The target is the FAM136A-like protein from Zygoptera.

Target sequence: MQEEKKSLVESGLKKLVSDVDKSFLRKMEEKMYLCSAKCCESRDSSYEEVRSCVDRCSAPVMNAQNTVRGELEYFQIRLQRCVNQCHDDIQHKMSATPDAEEVERATKLFDSCAAKCFDDHVSLLPGLLQKISQKVQGKVT

Starting minibinder sequence: MTVRELLEELFPDRSPEEREEIGRRLAEGDVPVHIIKHRVRFYLRGAGNPDASEEAIEALAEALYREQEERRRR

Predicted complex (target, then binder):
């Protein structure tokens, strides 16, 4: 049950990255390479001027990539925090010296709580895609 | 290290039979290694080595996960 839900989160994130790549990042990267190629066509520019030109061409792509990475990292941190909270809540309610039956009950409660964490985060993926798209579009313009 | 060796390190006061049962319960279902790690912590609270290192907990969870994955592929 939990592996099935973790797999859904993982495939959902892979699809999200693919969608962002195909919709925005790949087109931005194409523009970056064309821009950089024009930087290199100048015969009179200094080495430092060409480097500066290429760096300016790259900035929009790098900023967009950093935005995508940051949003995905934050999503992963939230999921991990949800699972860790499940553990902490259950641990705080356990006896100081739990017997085998109490340990098994706590473990089953943790498994159910973690499964809900994955379900909740799968449901957030459409909104995450919209948020990333809006931030990347705002930086492309 | 093997699952048996890690179970001996983490649950030294249990019999071999009890350690095998703990190992089975820790790996029950097809769950991610992160979940197995949390389960290990619950079982340590009950009757495990109070000086268990984080490295040993992670190693046991990884070893159990690998055995689980090998069973699934067969």

Nothing here has been measured at the bench: the structures and all effects on binding are computed predictions.

## Trial 1

Does Arg39Lys+Phe42Tyr leave the binder holding the target better or worse than the starting design, our first baseline? Far worse, the prediction says. In the baseline, binder Arg39 lies against target Thr107 and forms a salt bridge with Asp111. Nearby on the binder's third helix, Phe42 nestles among target His87, Ile90, Gln91, Member94, Ala106 and Phe110.

The variant cannot be placed on the target with confidence, so we have no new contacts to read. Lysine has a shorter reach than arginine, and tyrosine brings a hydroxyl into a largely nonpolar patch. Either could be responsible.

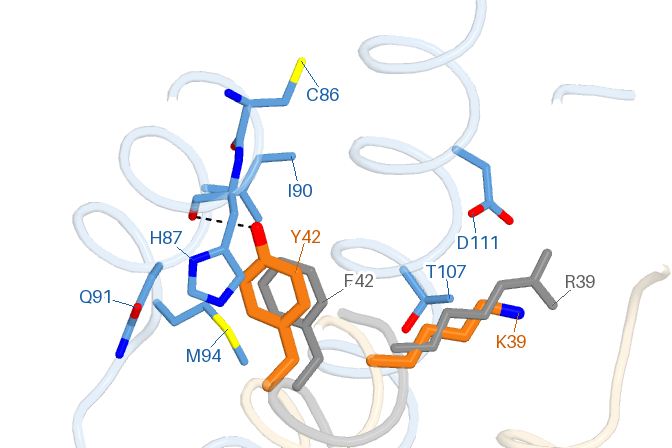
Arg39Lys+Phe42Tyr, with old side chains in gray, new ones in orange, and target residues including His87, Met94, Thr107 and Asp111 in blue. The close-ups each come from a single predicted structure, whose polar contacts are dashed; the text goes by what most predictions agree on, which may be fewer bonds.

## Trial 2

Good or bad for binding: His38Arg? Bad, by a large predicted margin. Binder His38 hydrogen-bonds to target Asn84 and His87 and rests against Phe110. With arginine there, no reliable complex emerges. The blame falls on this single change, and a reasonable inference is that a long, positively charged side chain fits poorly where the compact ring sits.

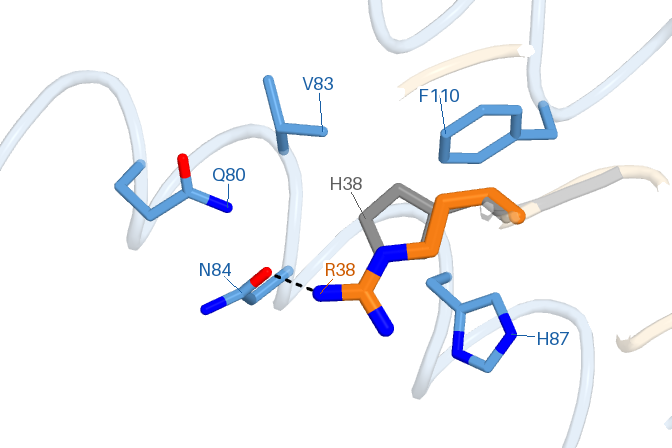
His38Arg beside target Asn84, His87 and Phe110.

## Trial 3

True or false: with Ile35Val+Arg45Asn, the binder no longer binds as well as the baseline? False; it is predicted to bind better. On the third helix, binder Ile35 touches target Gln2 and Phe110, whereas the smaller valine meets Phe110 and Phe118, both natural partners for a nonpolar side chain. Binder Arg45 lies along target Met94 and Pro98 and hydrogen-bonds to the backbone of Ser95. Asparagine keeps the Pro98 contact and bonds to target Gln91 instead.

Elsewhere, binder His34 gains a contact with target Gln80 and a hydrogen bond to Asn84, while binder Arg72 comes near the like-charged target Lys6. We cannot divide the credit between the changes, and both enter the baseline.

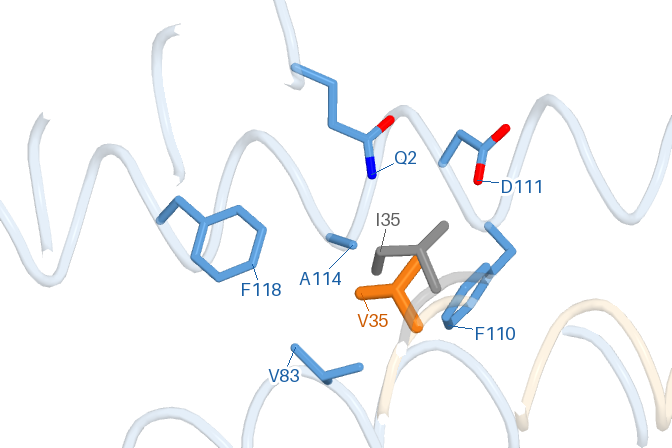
Ile35Val among target Gln2, Phe110 and Phe118.

## Trial 4

Compared with this new baseline, can you tell me if Phe42Val+Tyr65Ile has improved binding? No, predicted binding has declined steeply. Binder Phe42 spreads across the patch around target Ile90, Met94 and Phe110, while binder Tyr65, on the fourth helix, only grazes target Lys6. The variant finds no dependable position. Short, branched valine may fail to reach the patch and is less comfortable in a helix, though the change at 65 could also matter.

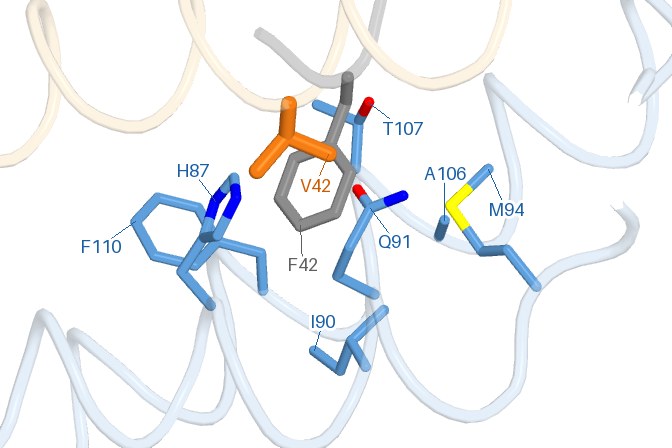
Phe42Val, laid onto the earlier design's pose, with target His87, Ile90, Met94 and Phe110.

## Trial 5

Should we expect His38Asn+Phe42Leu to leave binding intact, or alter it? Alter it, and the prediction is for the better. Binder Asn38 keeps histidine's hydrogen bond to target Asn84 and still touches His87 and Phe110, though the bond to His87 goes. Binder Leu42 contacts target His87 and Phe110, a smaller footprint than phenylalanine's. Meanwhile binder Asn45 picks up target Met94, and binder His34 loses its bond to target Asn84.

These contacts alone do not explain the gain. Perhaps smaller side chains of similar character let the helix settle more easily. Both changes are carried forward.

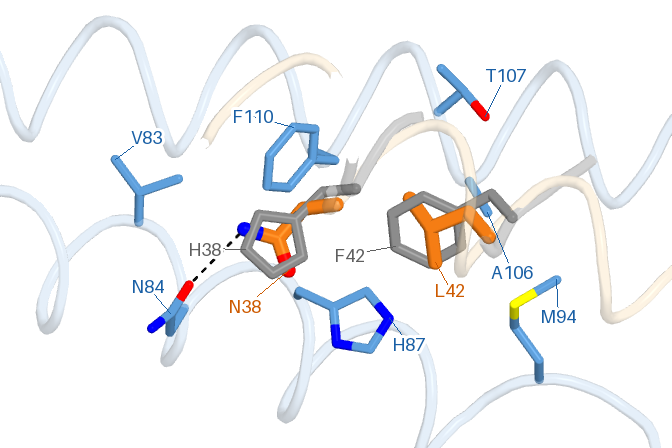
His38Asn+Phe42Leu facing target Asn84, His87 and Phe110.

## Trial 6

Any binding benefit from Asp30Leu+Arg41Ala? None; the pair is a serious predicted liability. In the baseline, the binder's loop residue Asp30 touches target Glu3 and forms a salt bridge with Lys6, and binder Arg41 leans on target His87. The variant yields no trustworthy arrangement. Leucine cannot pair with a charge and alanine has little reach, so either lost interaction might account for the decline.

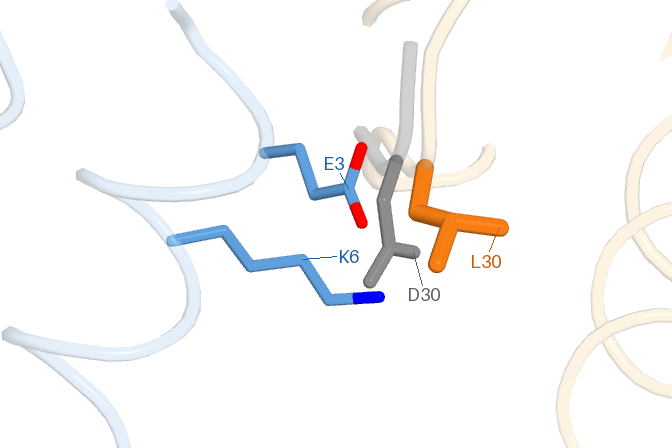
Asp30Leu near target Glu3 and Lys6.

## Trial 7

Tell me, does Arg41Ile+Gly46Asn bind better or worse than the baseline? Much worse, as modelled. Binder Arg41 normally meets target His87, and binder Gly46, in the loop just past the third helix, brushes target Pro98 and Val103. Where the variant sits is uncertain. Isoleucine may miss the histidine, or the loop may need glycine's small size and backbone freedom.

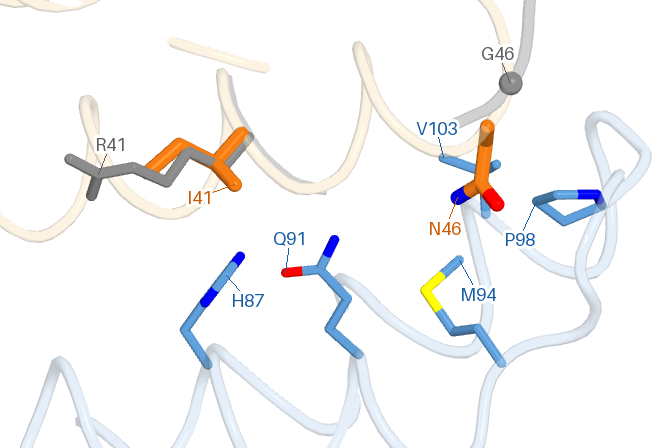
Arg41Ile+Gly46Asn, overlaid on the earlier design's pose, with target His87, Pro98 and Val103.

## Trial 8

Is Asp30Arg+Val35Phe good or bad for binding? Very bad, by prediction. Binder Asp30 pairs with target Lys6, and binder Val35 fits against target Phe110 and Phe118. No convincing complex survives their replacement. Arginine reverses the charge beside that lysine, and phenylalanine may crowd a space that suits valine, but this trial cannot separate the effects.

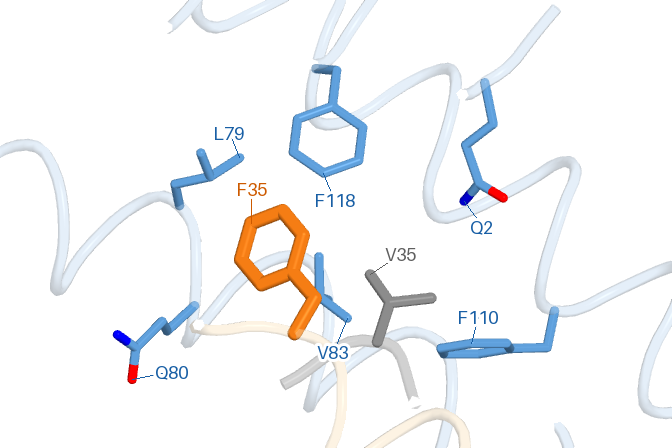
Val35Phe, set on the earlier design's pose, among target Val83, Phe110 and Phe118.

## Trial 9

True or false: Asp30Tyr+Glu69Phe no longer binds as well as the baseline? True, it is expected to bind far less well. Binder Asp30 in the loop and Glu69 on the fourth helix both form salt bridges with target Lys6. With uncharged aromatic rings in their places, the binder has no well-defined placement. Plausibly, that lysine needs an acidic partner, although we cannot say which one matters more.

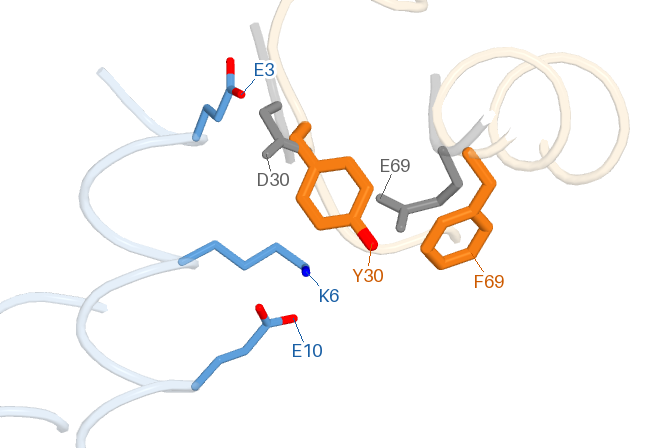
Asp30Tyr+Glu69Phe with target Glu3, Lys6 and Glu10.

## Trial 10

Set against the baseline, has the Val35Ile+Tyr43Ser version improved binding? No, computed binding has fallen sharply. Binder Val35 contacts target Phe110 and Phe118, and binder Tyr43, further along the third helix, covers target Val103 and Thr107. The variant's own contacts cannot be read reliably. Since the starting design accommodates Ile35, suspicion leans toward little serine leaving the tyrosine's patch bare, but neither change is tested alone.

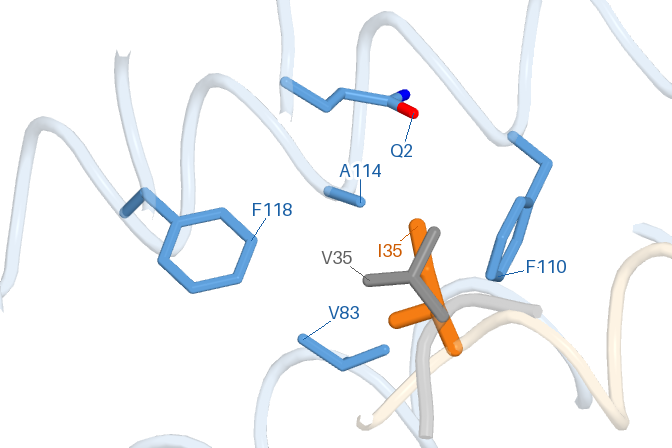
Val35Ile next to target Val83, Phe110 and Phe118.

## Trial 11

Would you expect Arg25His to leave binding intact, or shift it? Shift it, and much for the worse in the prediction. Binder Arg25 reaches from the second helix to make a salt bridge with target Glu104. Histidine is shorter and mostly uncharged at neutral pH, and with it the binder has no clear position on the target. This suggests that the charge pair matters, even though it lies away from the binder's main contact helix.

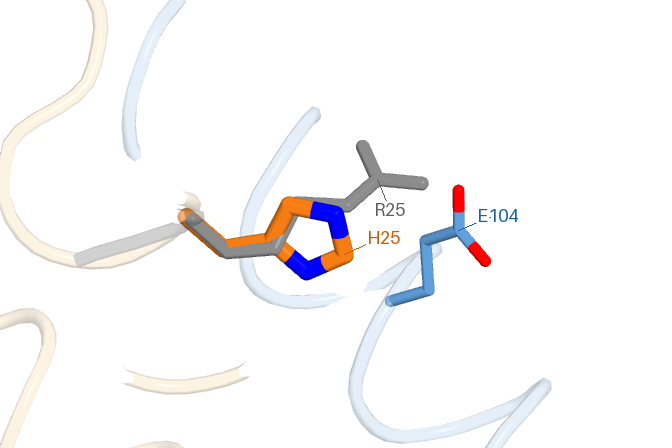
Arg25His, laid onto the earlier design's pose, opposite target Glu104.

## Trial 12

Is there any binding benefit from Asn38Asp? None; it is modelled as a major liability. Binder Asn38 hydrogen-bonds to target Asn84 and sits against His87 and Phe110. Aspartate has nearly the same shape, yet no credible complex results. Its side chain is charged and cannot donate a hydrogen bond, and this baseline apparently cannot absorb the difference.

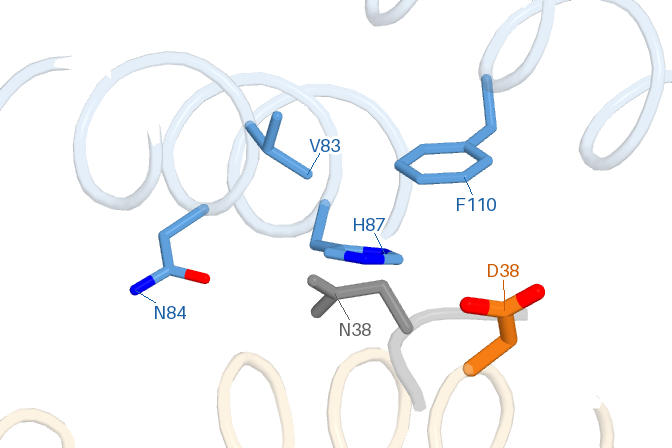
Asn38Asp amid target Val83, Asn84, His87 and Phe110.

## Trial 13

Does Leu42Gly+Tyr43Phe leave binding better or worse than the baseline? The prediction is far worse. Binder Leu42 presses against target His87 and Phe110, and binder Tyr43 against target Val103 and Thr107, while the variant has no dependable fit to inspect. Glycine removes a side chain and tends to loosen a helix, making it the likelier cause, though the missing tyrosine hydroxyl may contribute.

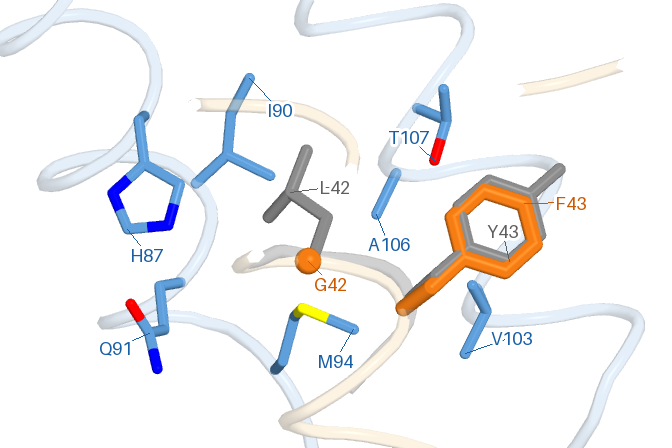
Leu42Gly+Tyr43Phe, overlaid on the earlier design's pose, with target His87, Val103 and Thr107.

## Trial 14

Good or bad for binding: Asp30Arg+His34Ser? Bad, with a large predicted loss. Binder Arg30 still touches target Glu3 and now forms a salt bridge with it, replacing aspartate's bridge to target Lys6. On the third helix, binder His34 rests on target Gln80 and Val83, which serine scarcely reaches. A new salt bridge is thus no guarantee of progress. The cost may lie in the exchange of partners, the thinner packing at 34, or both.

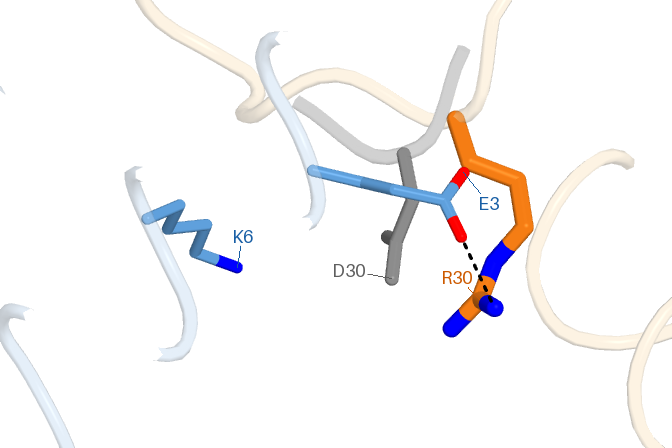
Asp30Arg alongside target Glu3 and Lys6.

## Trial 15

True or false: with Pro32Ile+Asn45Lys, binding falls short of the baseline? True, far short, as computed. In the binder's loop, Ile32 touches target Lys6 and Phe118 just as proline does. Binder Lys45 stays against target Met94 and Pro98, but meets Gln91 without asparagine's hydrogen bond. Such modest differences hardly explain so large a drop. The lost bond may count, as may the rigidity that proline lends a loop.

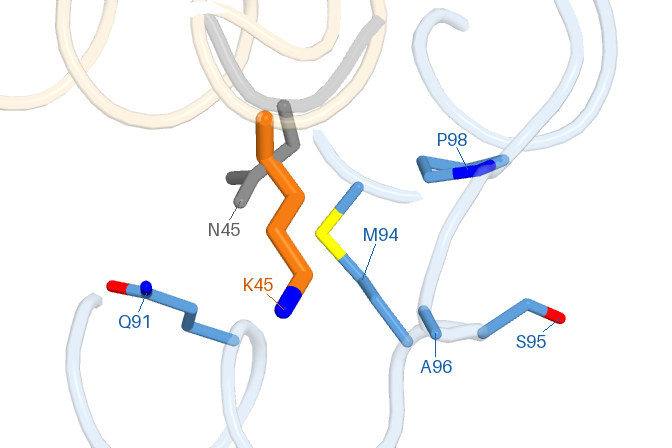
Asn45Lys near target Gln91, Met94 and Pro98.

## Trial 16

Compared with the baseline, could you tell me if His34Phe has improved binding? Yes, predicted binding has improved. Binder His34 touches target Gln80 and Val83, and phenylalanine keeps both while reaching target Leu79 and Phe118 as well. This surface is mostly hydrophobic, so a larger, nonpolar ring probably covers it better than histidine's polar one. The credit belongs to this single change, which joins the baseline.

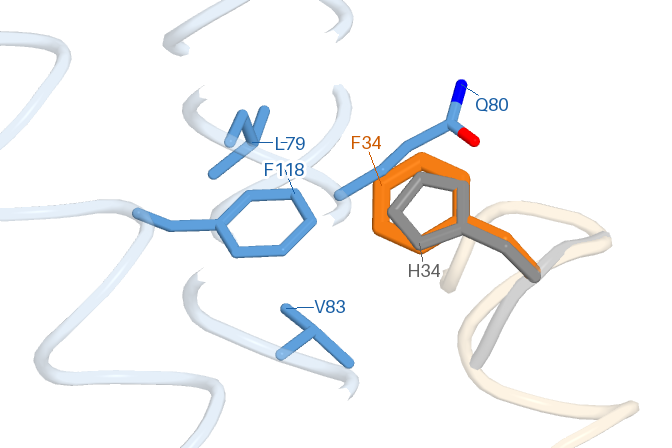
His34Phe against target Leu79, Gln80, Val83 and Phe118.

## Trial 17

With binder Phe34 now in place, should we expect Asn38Asp to leave binding intact, or alter it? Leave it about intact, according to the prediction. Binder Asp38 keeps the contacts with target His87 and Phe110 but loses the hydrogen bond to Asn84, and binder Arg72 approaches the like-charged target Lys6.

Recall how costly the same change is in trial 12. The baselines differ only at position 34, so the extra packing of Phe34 may make the interface more forgiving. With nothing gained, the baseline keeps Asn38.

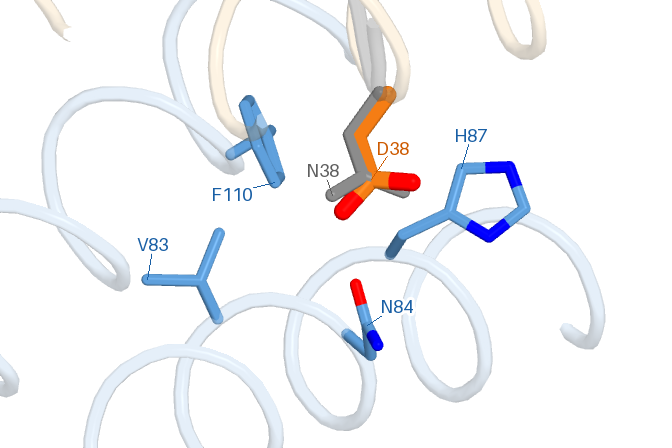
Asn38Asp shown with target Val83, Asn84, His87 and Phe110.

## What the target asks of a binder

The best design comes from trial 16. It carries His34Phe+Ile35Val+His38Asn+Phe42Leu+Arg45Asn, has a confidently modelled interface, and is predicted to bind far better than the starting design.

Final sequence: MTVRELLEELFPDRSPEEREEIGRRLAEGDVPVFVIKNRVRLYLNGAGNPDASEEAIEALAEALYREQEERRRR

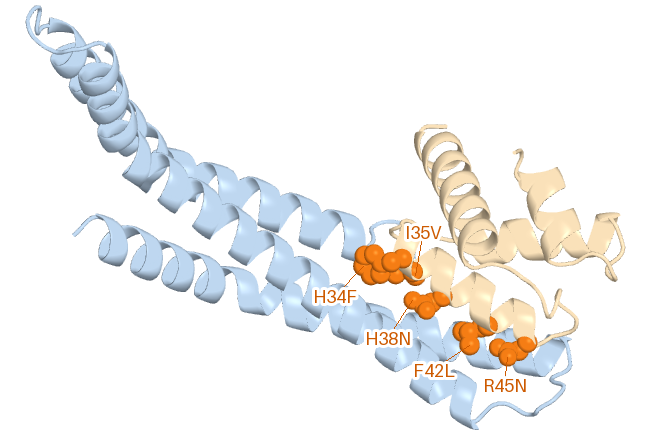
The whole final complex, with the target in pale blue, the binder in pale orange, and side chains that differ from the start as orange spheres.

The predictions favor an interface carried by the binder's third helix. They prefer a nonpolar ring at 34 over target Leu79, Val83 and Phe118, a compact hydrophobe at 35 against target Phe110 and Phe118, and leucine at 42 beside target His87 and Phe110. Small, neutral hydrogen-bonding side chains suit binder positions 38 and 45, opposite target Asn84 and Gln91. Only the gain at 34 is isolated; the others come in pairs. The favored design also retains binder Tyr43 on target Val103 and Thr107, binder Arg41 on target His87, and Pro32 and Gly46 in the binder's loops.

Around that core, the predictions favor matched charges: binder Arg25 with target Glu104, binder Arg39 with target Asp111, and binder Asp30 and Glu69 with target Lys6. They warn most directly against histidine at binder position 25 and arginine at 38, with aspartate at 38 tolerated only alongside Phe34. Less directly, through paired changes, they discourage removing the acids near target Lys6, placing a bulky ring at binder position 35, or trimming 34, 42 or 43 to very small side chains.